# Mutations in a minibinder against a conserved archaeal protein

Target, a conserved archaeal protein from Sulfolobaceae: MSGLRVERLKRRGLRFLDNAKDDLKNGYYDIAIFHVEQAVQLYTKAVIFELFGKEYTIHGIRGLLSYLTKLLEENGYKELSRRIVEFTKENRDTLLGIEEAYISSRYEDIDFGRYEAESSVQTAESLIKLLDEIVDNVKLGKA

Starting design, a 64-residue minibinder: IKDMTIEQLKARAKEVEAIIEDAYQRYQATSDRRLARELLRKLQYYGFEYLRLTRERYEKEEAQ

The predicted pose of the binder on its target:
């Protein structure tokens, strides 16, 4: 994957996050959470490819994050891997809800409210910030 | 998970990786919507299990 493709995936992810914020403002909570899921999924995939040249094409935030933790540790970045592991513990319920919104939109009907949508947007913002910090630290040779 | 040794946590994580890899290949191969949903939920469940096993292992390694 070229550097131009990585940047396009990151921009598309950030556009999904902007869409989620607009959906939240307009009261479209199910759609907002779906857009959050898309944002996080694309951004995390882009980061995995940027850092390690690996494609992980399955849909699933916790699956993507588990793969990223494995790659970080295998390449000597255990402290960065720990930050992800701690993030997933701290945000367990919200991450589950975001993943459920994706499955529900494709395969089931489940209602989500304002609280879930707000929490999802906030968690997505925090995760993207963490992913950016991880990329910066790997490029500077910090572990 | 709390009762597991570092070696048991590593062995279980390796088993979970194999489960993920199998489910991933099957998910990519199927056009059956019901099976695809089941495999997607399995991948999400075991992705989380891998993270839990990793967190517990890191905690035990730091306690040493």
């Amino acid at each position: 994957m070229s550097g131009l493709r990585v940047e396009r995936l990151k921009r598309r992810g950030l556009r999904f996050l902007d869409n989620a914020k607009d959906d939240l403002k307009n009261g479209y909570y199910d759609i907002a959470i779906f857009h959050v899921e898309q944002a996080v999924q694309l951004y995390t995939k882009a980061v995995i490819f940027e850092l390690f040249g690996k494609e992980y094409t399955i849909h699933g935030i916790r699956g993507l994050l588990s793969y990223l933790t494995k790659l970080l540790e295998e390449n000597g970045y255990k402290e960065l891997s720990r930050r992800i592991v701690e993030f997933t513990k701290e945000n367990r319920d919200t991450l589950l809800g975001i993943e459920e919104a994706y499955i529900s939109s494709r395969y089931e009907d489940i209602d989500f409210g304002r609280y879930e949508a707000e929490s999802s947007v906030q968690t997505a913002e925090s995760l993207i910030k963490l992913l950016d910090e991880i990329v910066d630290n790997v490029k500077l040779g910090k572990a | 998970i709390k009762d597991m040794t570092i070696e048991q946590l590593k062995a279980r994580a390796k088993e979970v990786e194999a489960i993920i890899e199998d489910a991933y290949q099957r998910y990519q191969a199927t056009s059956d919507r019901r099976l695809a949903r089941e495999l997607l939920r399995k991948l999400q469940y075991y992705g989380f299990e891998y993270l839990r096993l990793t967190r517990e292992r890191y905690e035990k390694e730091e306690a040493q």

The site runs from a target loop containing T57, I58 and H59 across a helical surface. There, nonpolar residues such as V85 sit among many charged ones, including R62, E73, K78, R82 and R92. The binder lays its second helix along this surface, with a smaller contribution from its first.

All structures and binding effects described here are computed predictions, not experimental results. Every mutation is in the binder, and each mutant is compared with the working design, the highest-ranked sequence up to that point.

## F48->D

In the second helix, F48 lies against target R62 and R92. What happens when a small acidic side chain replaces the ring?

Prediction: The mutant ranks higher and becomes the working design. D48 forms salt bridges with target R62 and R92, although some packing is lost elsewhere. A compact carboxylate probably suits these arginines better than a bulky ring, but this comparison cannot separate charge from size.

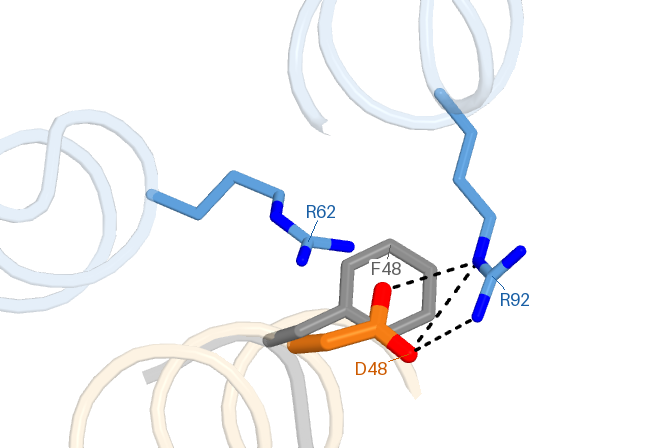
F48->D beside target R62 and R92, with the old side chain in gray, the new one in orange and target residues in blue. The close-ups each come from a single predicted structure, whose polar contacts are dashed; a bond that most other predictions lack is treated as absent in the text.

## E17->L and L51->Y

E17, in the first helix, touches target K70, while L51, in the second, rests on target R62, S66 and T88. How do leucine and tyrosine fare in their places?

Prediction: The pair is strongly disfavored by the calculation, which finds no reliable bound arrangement. Tyrosine may be too large for the space L51 occupies, but either mutation could be responsible.

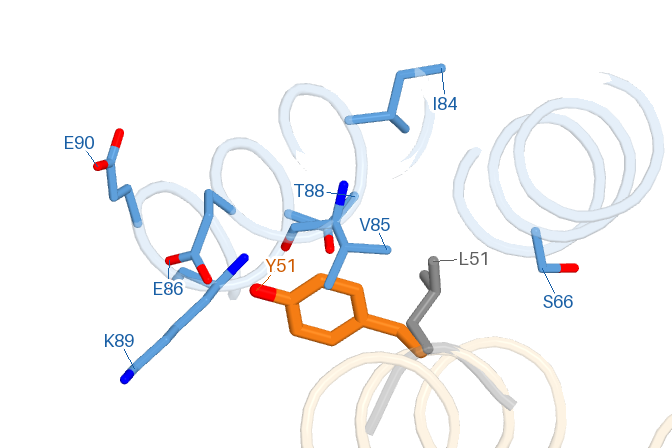
L51->Y overlaid on the earlier design's pose, near target S66, V85, T88 and K89.

## E59->H

Late in the second helix, E59 sits close to another negative charge, target E86. Does a mostly neutral histidine make a difference?

Prediction: The ranking hardly moves, and E59 stays. H59 makes no lasting contact, while binder R55 gains a salt bridge to target E86. Any repulsion at position 59 seems to cost little.

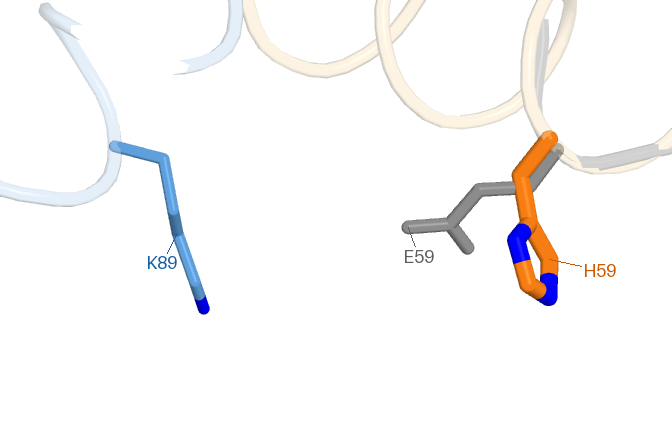
E59->H shown with target K89.

## E62->A

Near the binder's C-terminus, E62 forms a salt bridge with target R82. What follows from trimming it to alanine?

Prediction: The mutant scores about level with the working design and is not kept. The salt bridge disappears, and A62 finds no regular partner. An ion pair at a helix end may add little because water competes for both charges.

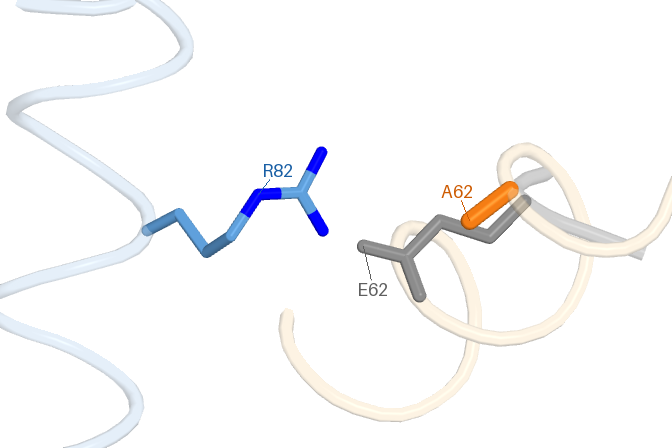
E62->A beside target R82.

## R41->M and Y58->W

In the second helix, R41 pairs with target E100 and E108 and touches I103. Binder Y58 hydrogen-bonds to target E73 and S81 and lies against K78 and R82. What is the effect of making both positions more hydrophobic?

Prediction: This mutant ranks far lower and cannot be placed on the target with confidence. Methionine lacks arginine's charge and tryptophan lacks tyrosine's hydroxyl, so either loss could matter.

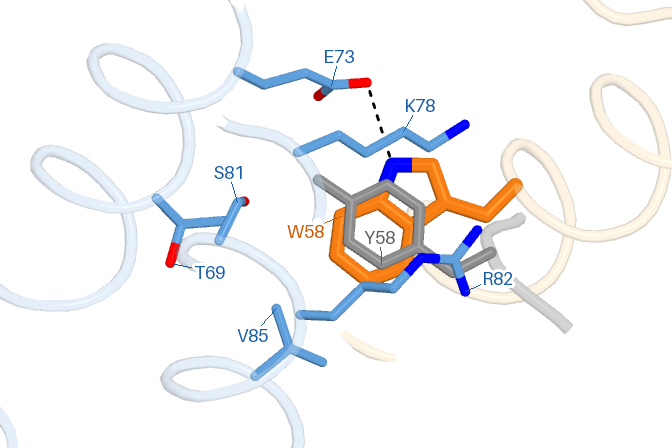
Y58->W among target T69, E73, K78, S81, R82 and V85.

## R55->Y

R55, in the second helix, leans on target V85 and K89. How does an aromatic side chain compare?

Prediction: The modelled interface improves, and Y55 joins D48 in the working design. Tyrosine keeps the old partners and adds target E86, while binder Y58 gains contact with target V85. The neutral ring plausibly covers the valine and the lysine's hydrocarbon stem without bringing a positive charge close to that lysine.

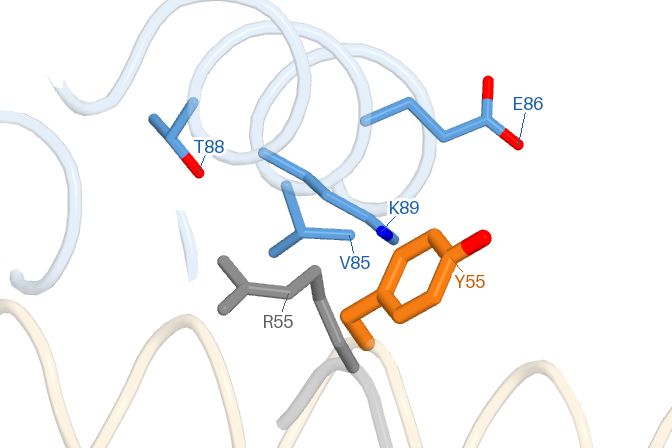
R55->Y with target V85, E86, T88 and K89.

## Q44->Y and Y58->W

Midway along the second helix, Q44 hydrogen-bonds to the backbone of target H59 and touches G60 and E99. Binder Y58 hydrogen-bonds to target E73, S81 and R82. What do larger aromatic residues do at these positions?

Prediction: The mutant scores far below the working design. Y44 reaches target I103 but loses the bond to H59. W58 keeps a bond to target E73 and touches T69, but no longer hydrogen-bonds to S81 or R82. Extra packing apparently fails to repay the lost polar contacts, though each mutation's share is unclear.

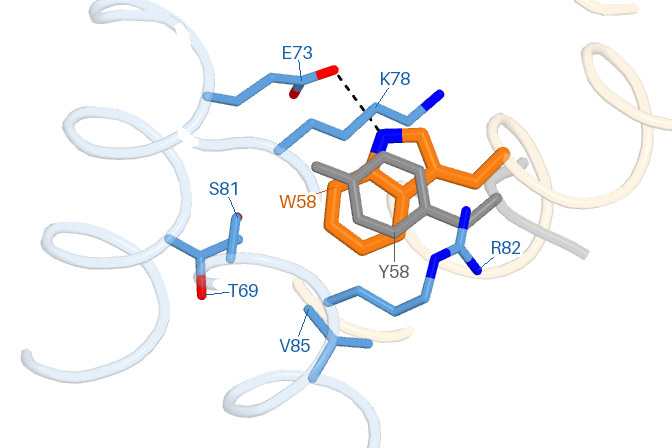
Y58->W surrounded by target T69, E73, K78, S81, R82 and V85.

## R52->A and E59->D

On the second helix, R52 sits near the like-charged target R92. Binder E59 now pairs with target R82 while remaining close to E86. What happens when both side chains are shortened?

Prediction: The calculation strongly disfavors the pair and gives no dependable pose. Aspartate may be too short to reach target R82, and it is a poorer helix former than glutamate. Still, the earlier contacts do not explain a drop this large.

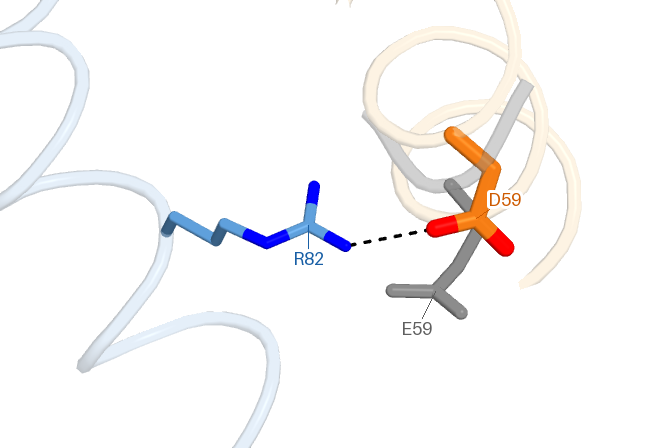
E59->D near target R82.

## L51->K

L51 sits in the middle of the interface, against target R62, S66 and T88. How does a long, charged lysine compare?

Prediction: It ranks far lower, with no trustworthy model of the complex. Lysine would probably have to shed water and hold its positive charge beside target R62, costs that leucine avoids.

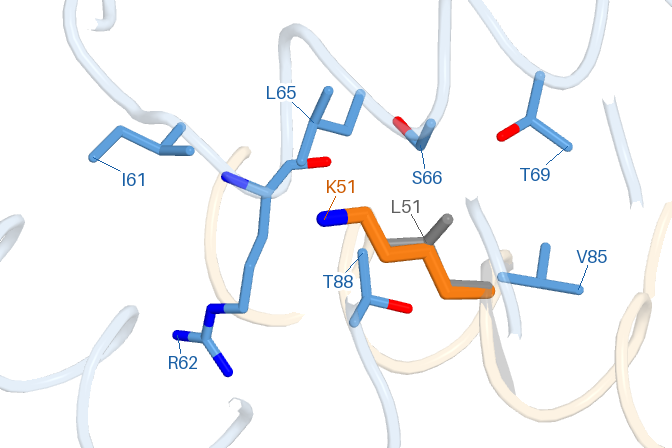
L51->K overlaid on the earlier design's pose, among target R62, L65, S66, T69 and T88.

## I20->F and Q44->Y

I20, in the first helix, only grazes target Y56, while binder Q44 bonds to the backbone of target H59. What results from placing a ring at each position?

Prediction: The ranking is essentially unchanged, and neither mutation is kept. F20 settles against target Y56 and G63. Y44 trades the bond to target H59 for one to the backbone of E99, and also touches I103. A gain at one position may offset a loss at the other.

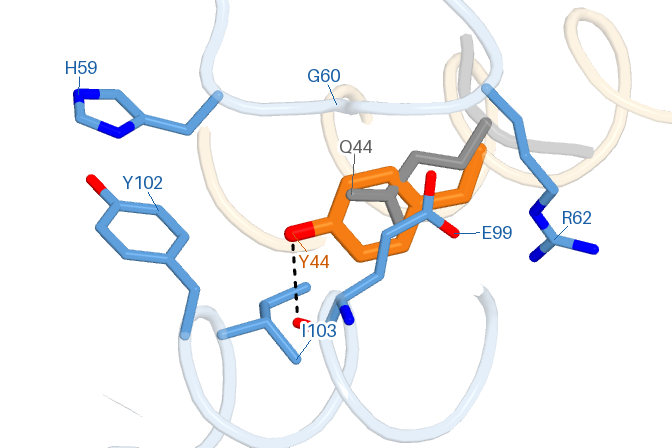
Q44->Y with target H59, G60, R62, E99, Y102 and I103.

## R37->A

Early in the second helix, R37 contacts target I103 and Y107 and forms a salt bridge with E108. How does the design respond to alanine here?

Prediction: The mutant scores about the same, so R37 stays. A37 retains only the contact with target Y107, while binder Q44 gains bonds to the backbone of target I61 and G63. Either the arginine contributes little or those bonds compensate.

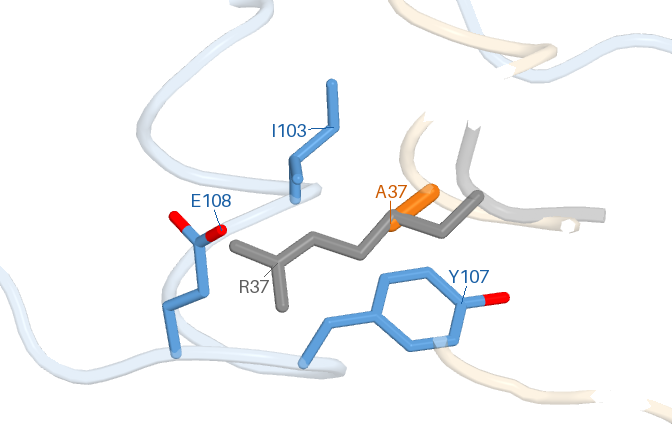
R37->A near target I103, Y107 and E108.

## D48->Q

D48 forms salt bridges with target R62 and R92. What does a longer, neutral amide do in its place?

Prediction: The modelled interface deteriorates. Q48 still touches these arginines but cannot form salt bridges with them. This suggests that a side chain reaching between them does better when it brings a negative charge.

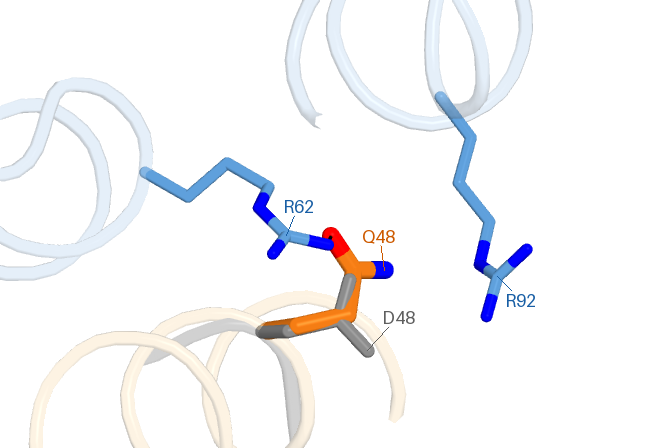
D48->Q beside target R62 and R92.

## Q44->H and R52->A

Q44 meets target H59, G60 and E99, and binder R52 lies close to target R92. How does the combination of histidine and alanine rank?

Prediction: It scores far below the working design. H44 loses the old partners, instead making a backbone hydrogen bond with target R62 and touching L96, while A52 has no consistent contact. Losing hold of the loop may be the cause. However, R52->A also appears in an earlier low-ranking mutant, so it may contribute.

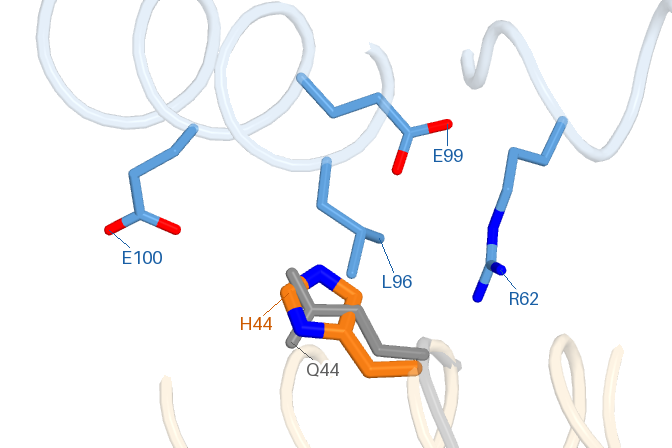
Q44->H with the old binder overlaid on the new pose, near target R62, L96, E99 and E100.

## R57->Q

Toward the end of the second helix, R57 pairs with target E73 but also lies near the positive K78. What is the net effect of removing its charge?

Prediction: Glutamine is strongly disfavored, and the calculation settles on no convincing complex. Because this mutation stands alone, it shows that the prediction depends on R57. The attraction to target E73 probably outweighs any repulsion from K78.

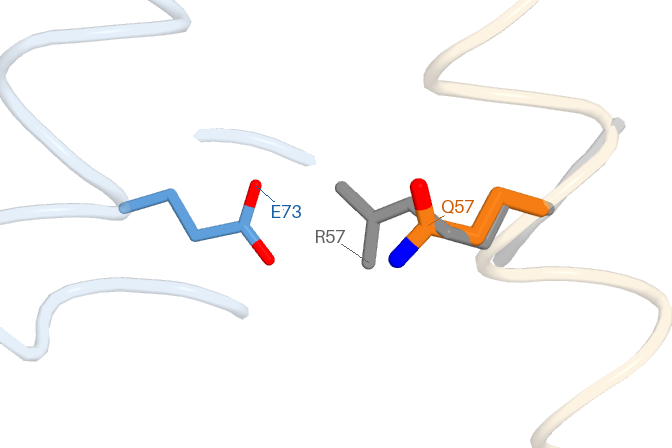
R57->Q overlaid on the earlier design's pose, beside target E73.

## L40->N and L43->I

In the second helix, L40 rests on target I103, while L43 only brushes target Y56, I58 and G63. What happens with a polar residue at the first position and a differently branched one at the second?

Prediction: The pair is favored by the calculation, and both mutations enter the working design. N40 hydrogen-bonds to the backbone of target H59, and I43 fits against target I58. Binder Y24, Y27 and Q44 gain bonds to the target backbone, while binder R37 and R41 lose some contacts. A closer fit around the loop is the likely benefit, though neither mutation can be credited alone.

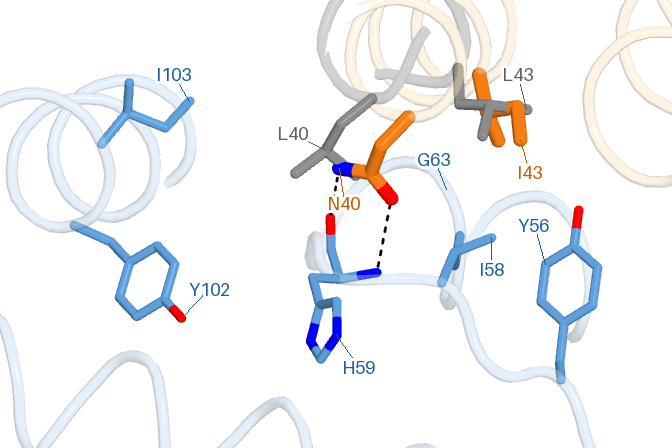
L40->N and L43->I with target Y56, I58, H59, G63, Y102 and I103.

## Q44->N and D48->G

Q44 now bonds to the backbone of target H59, R62 and G63. Binder D48 touches target R62 and pairs with R92. What comes of shortening one side chain and removing the other?

Prediction: The mutant ranks alongside the working design and is not adopted. N44 keeps the bonds to target H59 and G63, while G48 scarcely reaches target R62. The shorter amide seems able to do much of glutamine's job. The contacts do not explain why losing the salt bridge costs so little.

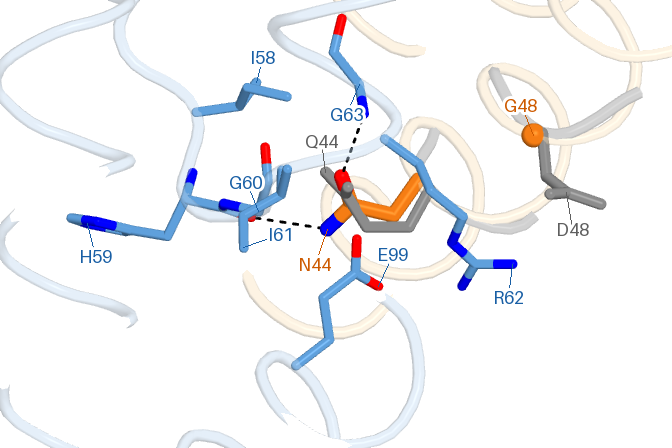
Q44->N and D48->G with target I58, H59, G60, R62, G63 and E99.

## Q44->Y

Q44 lies against target G60 and bonds to the backbone on either side of it. How does tyrosine fare with no accompanying mutation?

Prediction: The mutant ranks lower. Y44 touches target G60, E99 and I103 and hydrogen-bonds to E100, but the backbone bonds to H59, R62 and G63 are gone. An amide, which both donates and accepts hydrogen bonds, appears to suit this stretch better. I20->F may have masked such a cost earlier, although the working design has since changed.

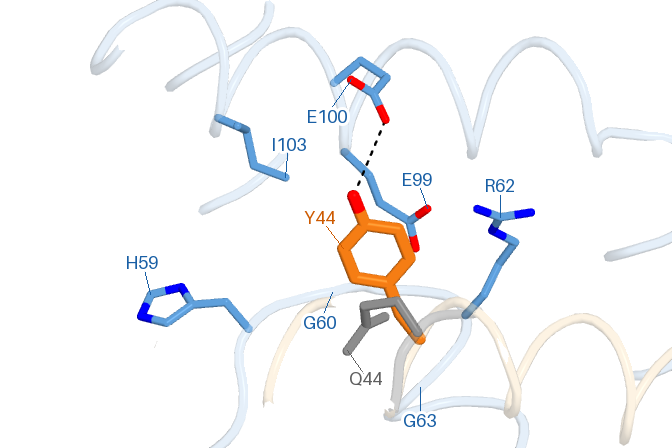
Q44->Y among target H59, G60, R62, G63, E99, E100 and I103.

## D48->G

D48 lies against target R62 and forms a salt bridge with R92. What does glycine do here on its own?

Prediction: There is no appreciable change, and D48 stays. G48 makes only glancing contact with target R62, while binder Q44 gains a bond to the backbone of target I61. The salt bridge thus appears dispensable in this design, and part of the benefit of F48->D may come from removing the ring.

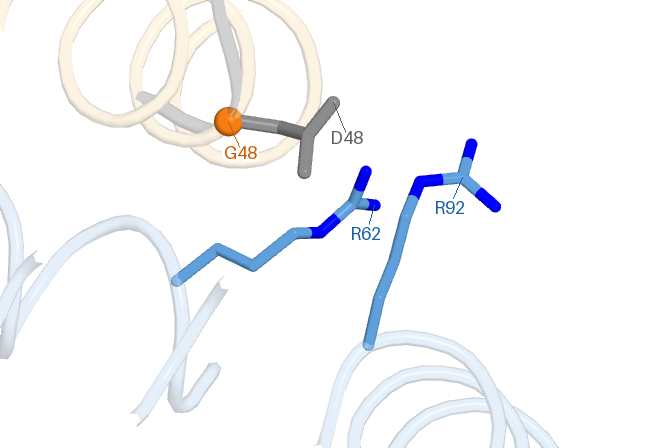
D48->G beside target R62 and R92.

## The overall best design

The top-ranked design carries L40->N, L43->I, F48->D and R55->Y. It scores far above the start, and its interface is predicted with confidence.

Final sequence: IKDMTIEQLKARAKEVEAIIEDAYQRYQATSDRRLARELNRKIQYYGDEYLRLTYERYEKEEAQ

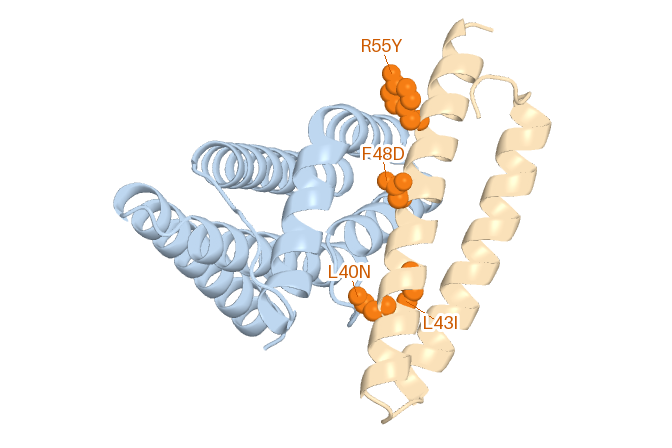
The final complex, with the target in pale blue, the binder in pale orange and side chains that differ from the start as orange spheres.

## What this target wants from a binder

Around the target's loop, the predictions favor side chains that hydrogen-bond to backbone: binder Y24, Y27, N40 and an amide at position 44, with I43 against target I58. N40 and I43 are supported only as a pair, and the tyrosines only by their modelled contacts.

Along the target's helices, the calculation favors a small residue at binder position 48, where aspartate and glycine rank alike, a nonpolar leucine at 51, tyrosine at 55 over target V85, and arginine at 57 opposite target E73. Binder Y58 and R52 are prudent to keep, since every mutant that changes them ranks far lower, though always with another mutation present. Binder positions 37 and 62 tolerate alanine, and 59 tolerates histidine.

The predictions argue against tyrosine at binder position 44, larger neutral side chains at 48, a positive charge at 51 and loss of the charge at 57.